Biochemist: The target is the DNA repair protein RadC from Sphingomonadales: MTMLHALRTQLGQTPILSTSEALTNYLFASMAYNAIEHLRVLFLNSTNRLLRDEVMARGTVNQAPLYPREILKRALELGATALIVVHNHPSGDPTPCQADVKATAHLAAAARALDIAVHDHLIVARTGWRSLRAEGLI

The starting minibinder is: NELVDETISELRKMFFSAIDKYVTKQAKEKGLSPDEEFELFLELAIIASQMLSKIRKVMEKYAKNQ

All structures and binding effects here are computed predictions, not experimental measurements.

Does mutating the binder with Phe38→Leu/Ser49→Lys raise predicted binding?

Structural biologist: Phe38 lies against target Pro68, Arg69, Leu72, His106 and Ala110, while Ser49 grazes Leu76 and Leu114. Predicted binding does rise, making this the running best. Leu38 keeps only Pro68 and Arg69, but binder Phe41 picks up Leu72. Lys49 reaches Leu76 and hydrogen-bonds to the Leu114 backbone, so its length may help.

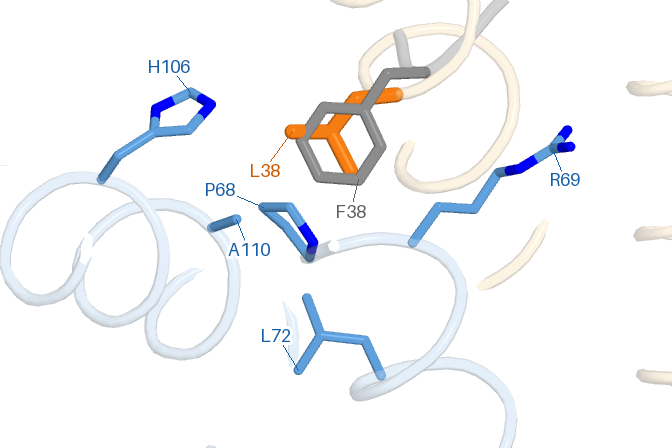
Phe38→Leu, old side chain gray and new orange, with target Pro68, Arg69, Leu72, His106 and Ala110 in blue. Only one of the repeated predictions is pictured each time, with dashes for its possible hydrogen bonds; a bond that most other predictions lack is treated as absent in the text.

Biochemist: Does adding Phe16→Leu/Thr24→Trp leave modelled affinity intact?

Structural biologist: Phe16 rests on target Leu76 and Glu77, and Thr24 hydrogen-bonds to Arg69. No, modelled affinity drops sharply. Leu16 keeps the same partners, but Trp24 finds no steady contact. The lost hydrogen bond or leucine's smaller surface could be responsible.

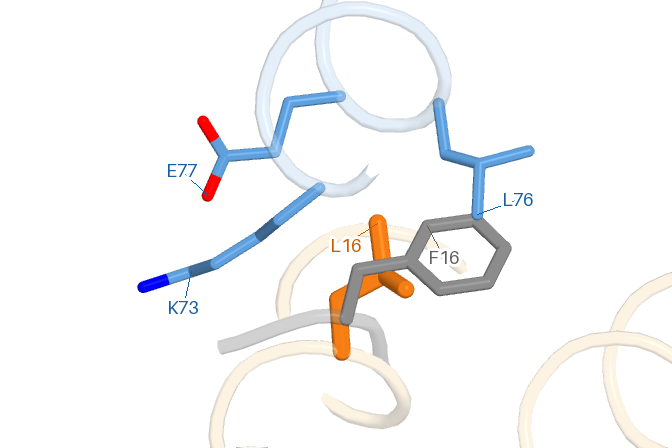
Phe16→Leu beside target Lys73, Leu76 and Glu77.

Biochemist: Does Phe41→Ile/Leu42→Ile disrupt the predicted association?

Structural biologist: Phe41 nestles among target Arg69, Leu72, Lys73 and Leu76, and Leu42 meets Ala110 and Leu114. Yes, predicted association is severely disrupted. The binder shifts, leaving Ile41 with only Arg69 and moving Ile42 onto Ala109 and Ala110. Isoleucine probably cannot fill the ring's space.

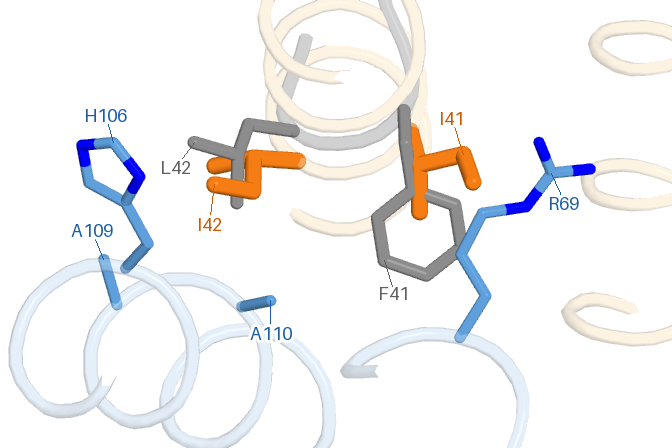
Phe41→Ile/Leu42→Ile near target Arg69, His106, Ala109 and Ala110, with the old binder overlaid on the new pose.

Biochemist: Tell me whether Phe41→Glu/Ile46→Lys raises computed binding.

Structural biologist: Phe41 occupies that same patch, and Ile46 touches target Ala113. It doesn't; computed binding falls steeply. Glu41 forms a salt bridge with Arg69 but loses the ring's other partners, and Lys46 only brushes Ala113 and Leu114. Charges seem poor substitutes for nonpolar contact here.

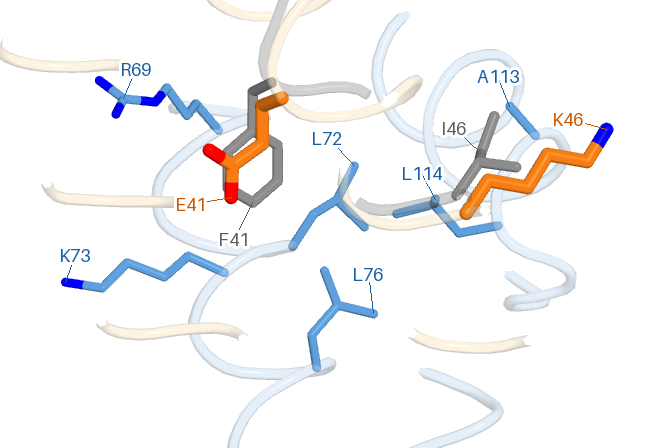
Phe41→Glu/Ile46→Lys with target Arg69, Leu72, Lys73, Leu76, Ala113 and Leu114.

Biochemist: Is affinity expected to survive Glu37→Tyr/Ile46→Glu?

Structural biologist: Glu37 makes a salt bridge with target Arg69, while Ile46 sits against Ala113. No, expected affinity is much lower. Tyr37 leans on and hydrogen-bonds to Arg69, which loses binder Val23 and Thr24. Glu46 hardly reaches the target. Either disturbing Arg69 or placing charge beside nonpolar residues could hurt.

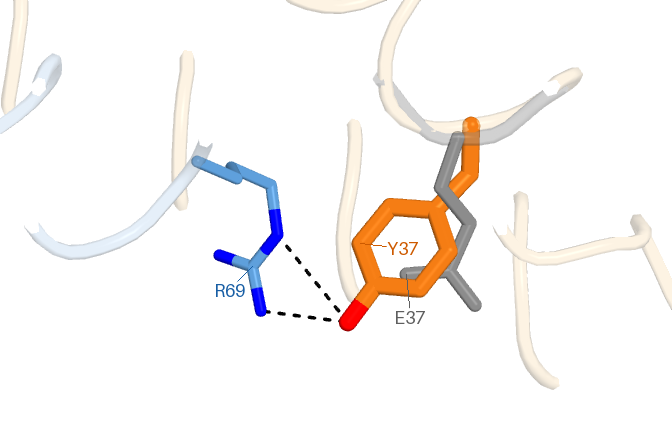
Glu37→Tyr beside target Arg69.

Biochemist: Does Phe41→Tyr/Lys49→Arg disrupt modelled association?

Structural biologist: Phe41's partners include target Leu72, and Lys49 holds Leu76 and the Leu114 backbone. Yes, modelled association suffers greatly. Arg49 keeps the backbone bond and pairs with target Asp115 but leaves Leu76, while Tyr41 loses Leu72. The added hydroxyl may suit that greasy spot poorly.

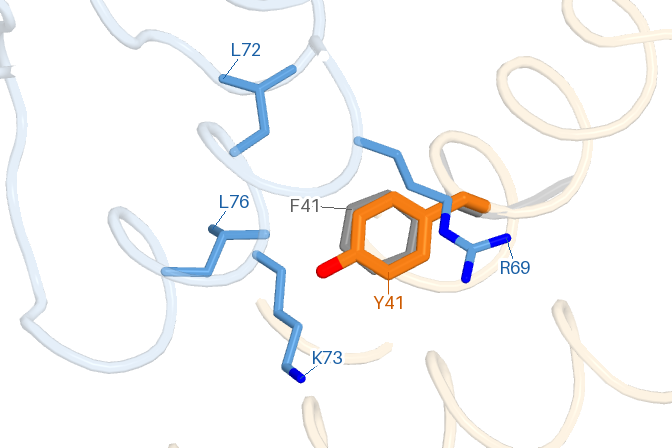
Phe41→Tyr among target Arg69, Leu72, Lys73 and Leu76.

Biochemist: Does Val23→Glu/Lys49→Met improve predicted binding?

Structural biologist: Val23 touches target Arg69, and Lys49 donates its hydrogen bond to Leu114. It doesn't; predicted binding is far weaker, despite a salt bridge from Glu23 to Arg69. Met49 retains Leu76 but cannot make the backbone bond, which plausibly contributes.

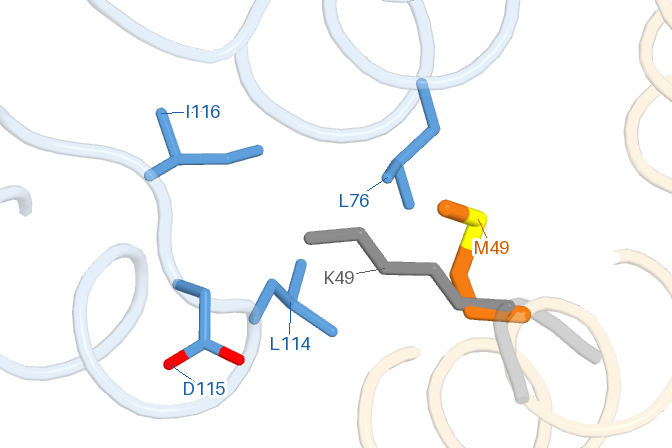
Lys49→Met near target Leu76, Leu114, Asp115 and Ile116.

Biochemist: Does Phe41→Glu/Lys49→Ser preserve computed affinity?

Structural biologist: Both old residues contact target Leu76, among other partners. No, computed affinity plunges. The pose moves, Glu41 pairs with target Lys73, and Ser49 lacks the backbone bond. Binder Asp20 also loses its salt bridges to Arg69 and Lys73. The replaced side chains probably help position the binder.

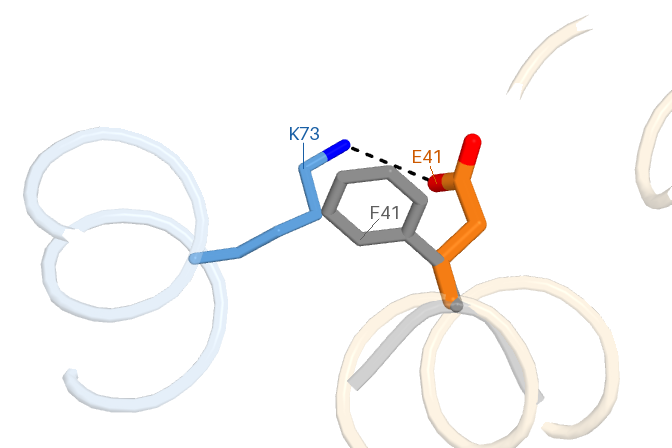
Phe41→Glu beside target Lys73, with the old binder overlaid on the new pose.

Biochemist: Is Thr24→Trp/Leu38→Phe predicted to disrupt association?

Structural biologist: Thr24 hydrogen-bonds to target Arg69, and Leu38 touches Pro68 and Arg69. Yes, the predicted disruption is large. Phe38 regains its broad contacts, but binder Phe41 loses Leu72, and Trp24 merely skims Arg69. Both Trp24 variants fare badly, which suggests a cost without isolating it.

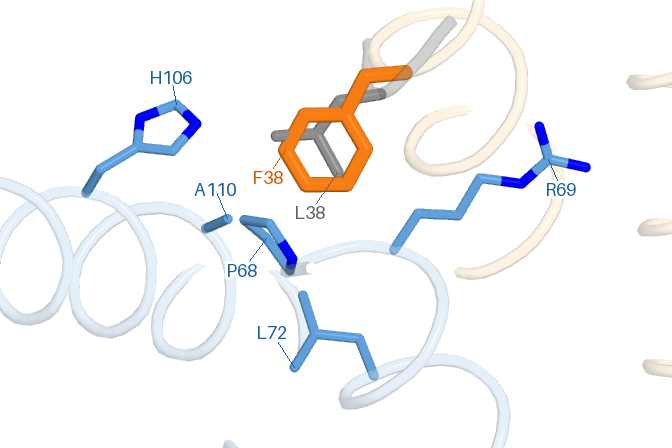
Leu38→Phe with target Pro68, Arg69, Leu72, His106 and Ala110.

Biochemist: Say whether Asp20→Leu/Phe41→Thr raises modelled binding.

Structural biologist: Asp20 forms salt bridges with target Arg69 and Lys73, which Phe41 also touches. It doesn't; modelled binding is far lower. No reliable pose emerges, so I can only infer that removing both charge pairing and the ring undermines the interface.

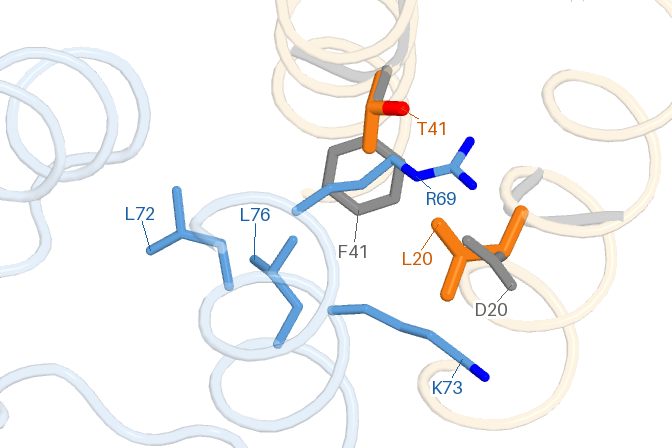
Asp20→Leu/Phe41→Thr overlaid on the earlier pose, with target Arg69, Leu72, Lys73 and Leu76.

Biochemist: Does Phe41→Arg/Ile46→Met leave predicted affinity intact?

Structural biologist: Phe41 spans the target's Arg69 to Leu76 patch, and Ile46 meets Ala113. No, predicted affinity drops heavily, and the binder cannot be placed with confidence. Arg41 might be repelled by target Arg69 and Lys73.

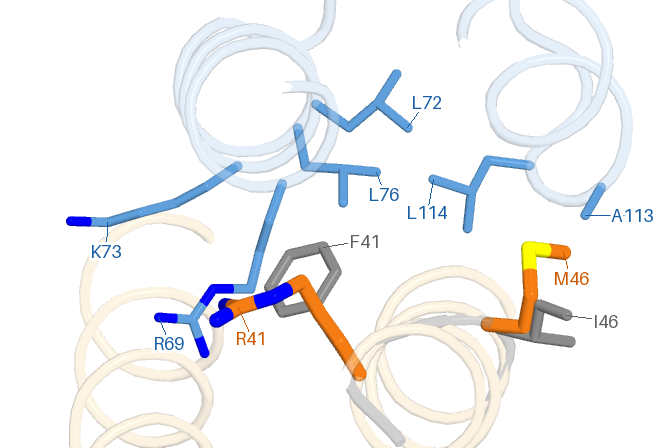
Phe41→Arg/Ile46→Met overlaid on the earlier pose, with target Arg69, Leu72, Lys73, Leu76, Ala113 and Leu114.

Biochemist: Does Glu37→Gln/Leu42→Ile disrupt computed association?

Structural biologist: Glu37 pairs with target Arg69, and Leu42 covers Ala110 and Leu114. No, computed association is promoted, and this becomes the running best. Gln37 replaces the salt bridge with a hydrogen bond, while Ile42 keeps the same partners. These contacts don't explain the gain, though it points toward Ile41 as the problem in the earlier Ile42 variant.

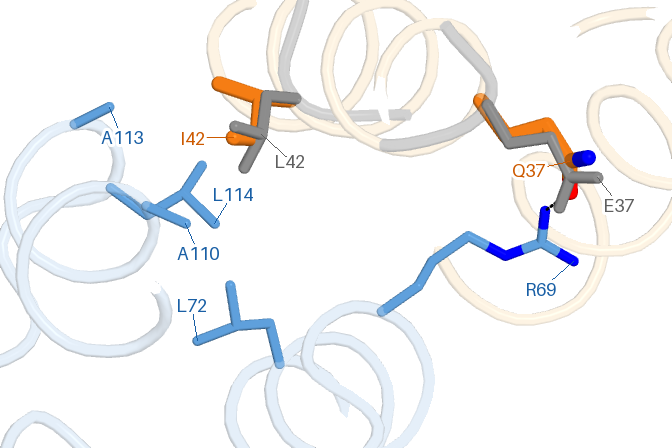
Glu37→Gln/Leu42→Ile with target Arg69, Leu72, Ala110, Ala113 and Leu114.

Biochemist: Does adding Lys13→Leu/Thr24→Asp raise expected binding?

Structural biologist: Lys13 grazes target Glu77, and Thr24 hydrogen-bonds to Arg69. It doesn't; expected binding is about flat, so neither is kept. Leu13 settles against Glu77, and Asp24 makes a salt bridge with Arg69, perhaps an even trade of polar contacts.

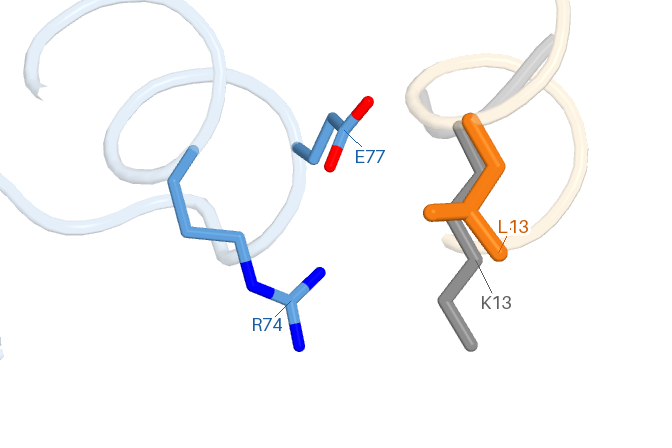
Lys13→Leu near target Arg74 and Glu77.

Biochemist: Does modelled affinity hold with Arg12→Gln/Lys49→Phe?

Structural biologist: Arg12 lies along target Glu77 and Gly79, while Lys49 engages Leu76 and Leu114. No, modelled affinity falls a long way, with no dependable pose. Phenylalanine cannot supply lysine's hydrogen bond, though losing Arg12 may also matter.

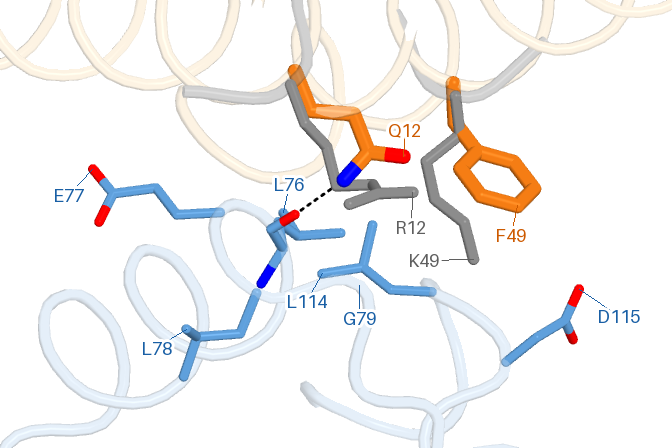
Arg12→Gln/Lys49→Phe with target Leu76, Glu77, Gly79 and Leu114.

Biochemist: Does Lys13→Leu/Ser33→Thr disturb predicted association?

Structural biologist: Lys13 scarcely reaches target Glu77, and Ser33, in the binder's loop, has no stable partner. No, predicted association is essentially unaffected, and the running best stands. Leu13 again meets Glu77, apparently to little effect, and Thr33 stays unengaged.

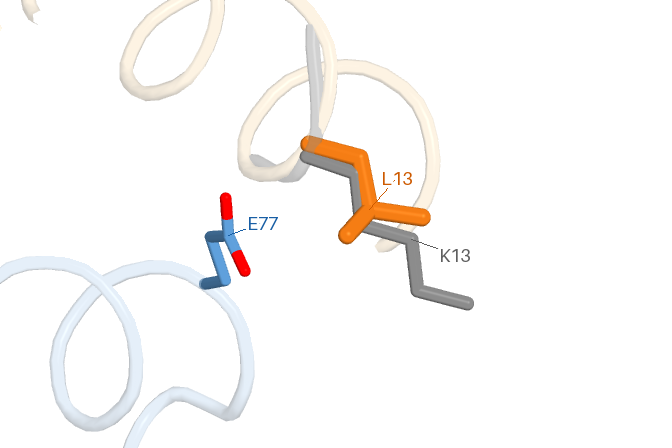
Lys13→Leu beside target Glu77.

Biochemist: Does Lys28→Glu/Ala45→Ser strengthen computed binding?

Structural biologist: Lys28 makes no lasting contact, and Ala45 brushes target Leu76 and Leu114. It doesn't; computed binding stays about level, and neither carries forward. The replacements are equally peripheral, which probably explains the tolerance.

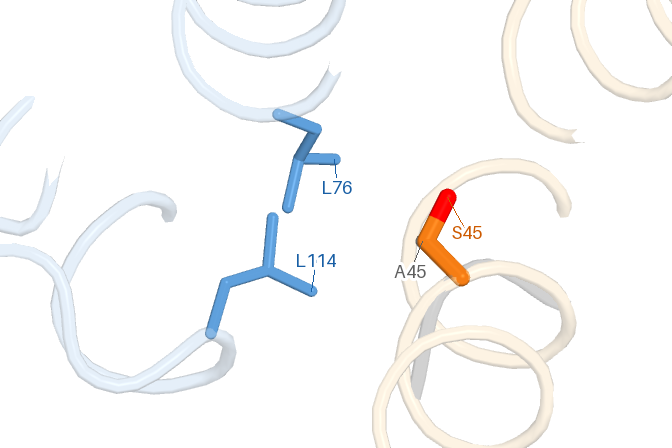
Ala45→Ser near target Leu76 and Leu114.

Biochemist: Does Thr24→Asp/Val58→Thr leave expected affinity intact?

Structural biologist: Thr24 bonds to target Arg69, while Val58 has no steady partner. Yes, expected affinity is about the same, so the running best is unchanged. Thr58 gains no contact, and Asp24 again pairs with Arg69, suggesting either small polar residue serves.

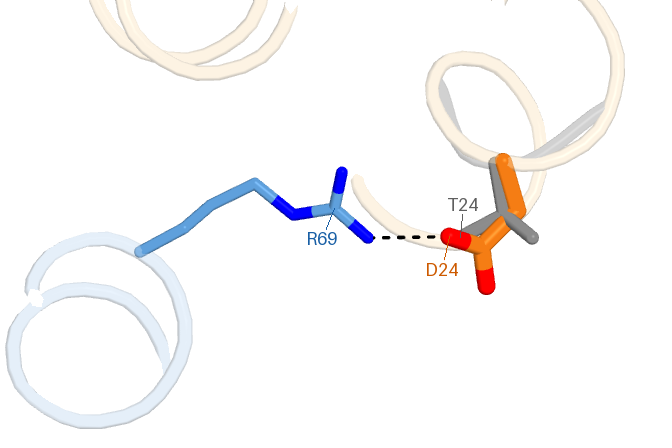
Thr24→Asp beside target Arg69.

Biochemist: Does Lys25→Glu/Gln50→Lys disrupt modelled association?

Structural biologist: Neither old residue consistently touches the target. No, modelled association is virtually unaffected, and the pair is not kept. Both replacements probably face solvent. Binder Asp35 gains a hydrogen bond to target His106 without evident benefit.

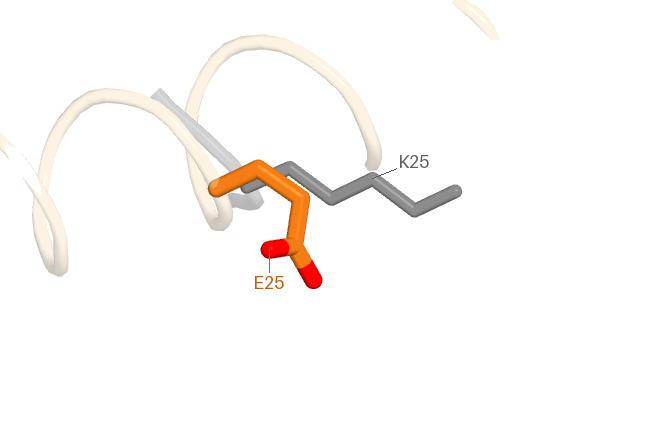
Lys25→Glu, with no target residue close enough to draw.

Biochemist: Which design is best overall?

Structural biologist: The one carrying Glu37→Gln/Phe38→Leu/Leu42→Ile/Ser49→Lys, which has a confidently modelled interface and is predicted to bind far better than the start: NELVDETISELRKMFFSAIDKYVTKQAKEKGLSPDEQLELFIELAIIAKQMLSKIRKVMEKYAKNQ

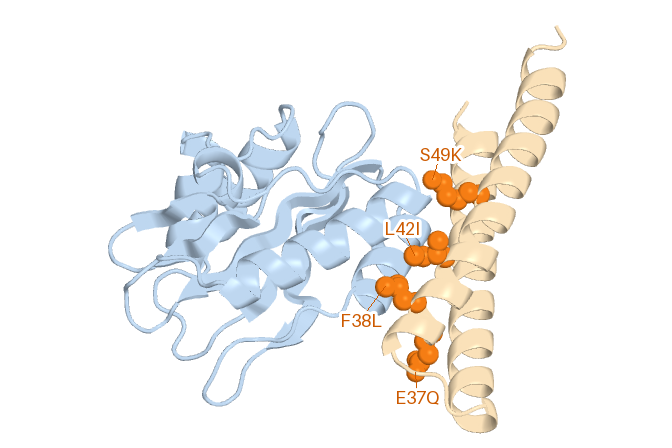
The final complex, target pale blue and binder pale orange, with side chains changed from the start as orange spheres.

Biochemist: What does this target want from a binder?

Structural biologist: The predictions favor a nonpolar core: binder Phe41 against target Arg69, Leu72, Lys73 and Leu76, flanked by Leu38 near Pro68 and Ile42 on Ala110 and Leu114. Binder Phe16 covers Leu76 and Glu77, with Arg12 alongside.

Around target Arg69, they favor modestly sized polar partners: Gln37, threonine or aspartate at 24, and Asp20, which also pairs with Lys73. At binder position 49 they favor lysine, which both reaches Leu76 and bonds to the Leu114 backbone.

They disfavor replacing Phe41 or Lys49, putting tryptophan at 24 or placing charge at 46, and a new salt bridge is no guarantee of improvement. Because the mutations come in pairs, each single-position preference remains an inference.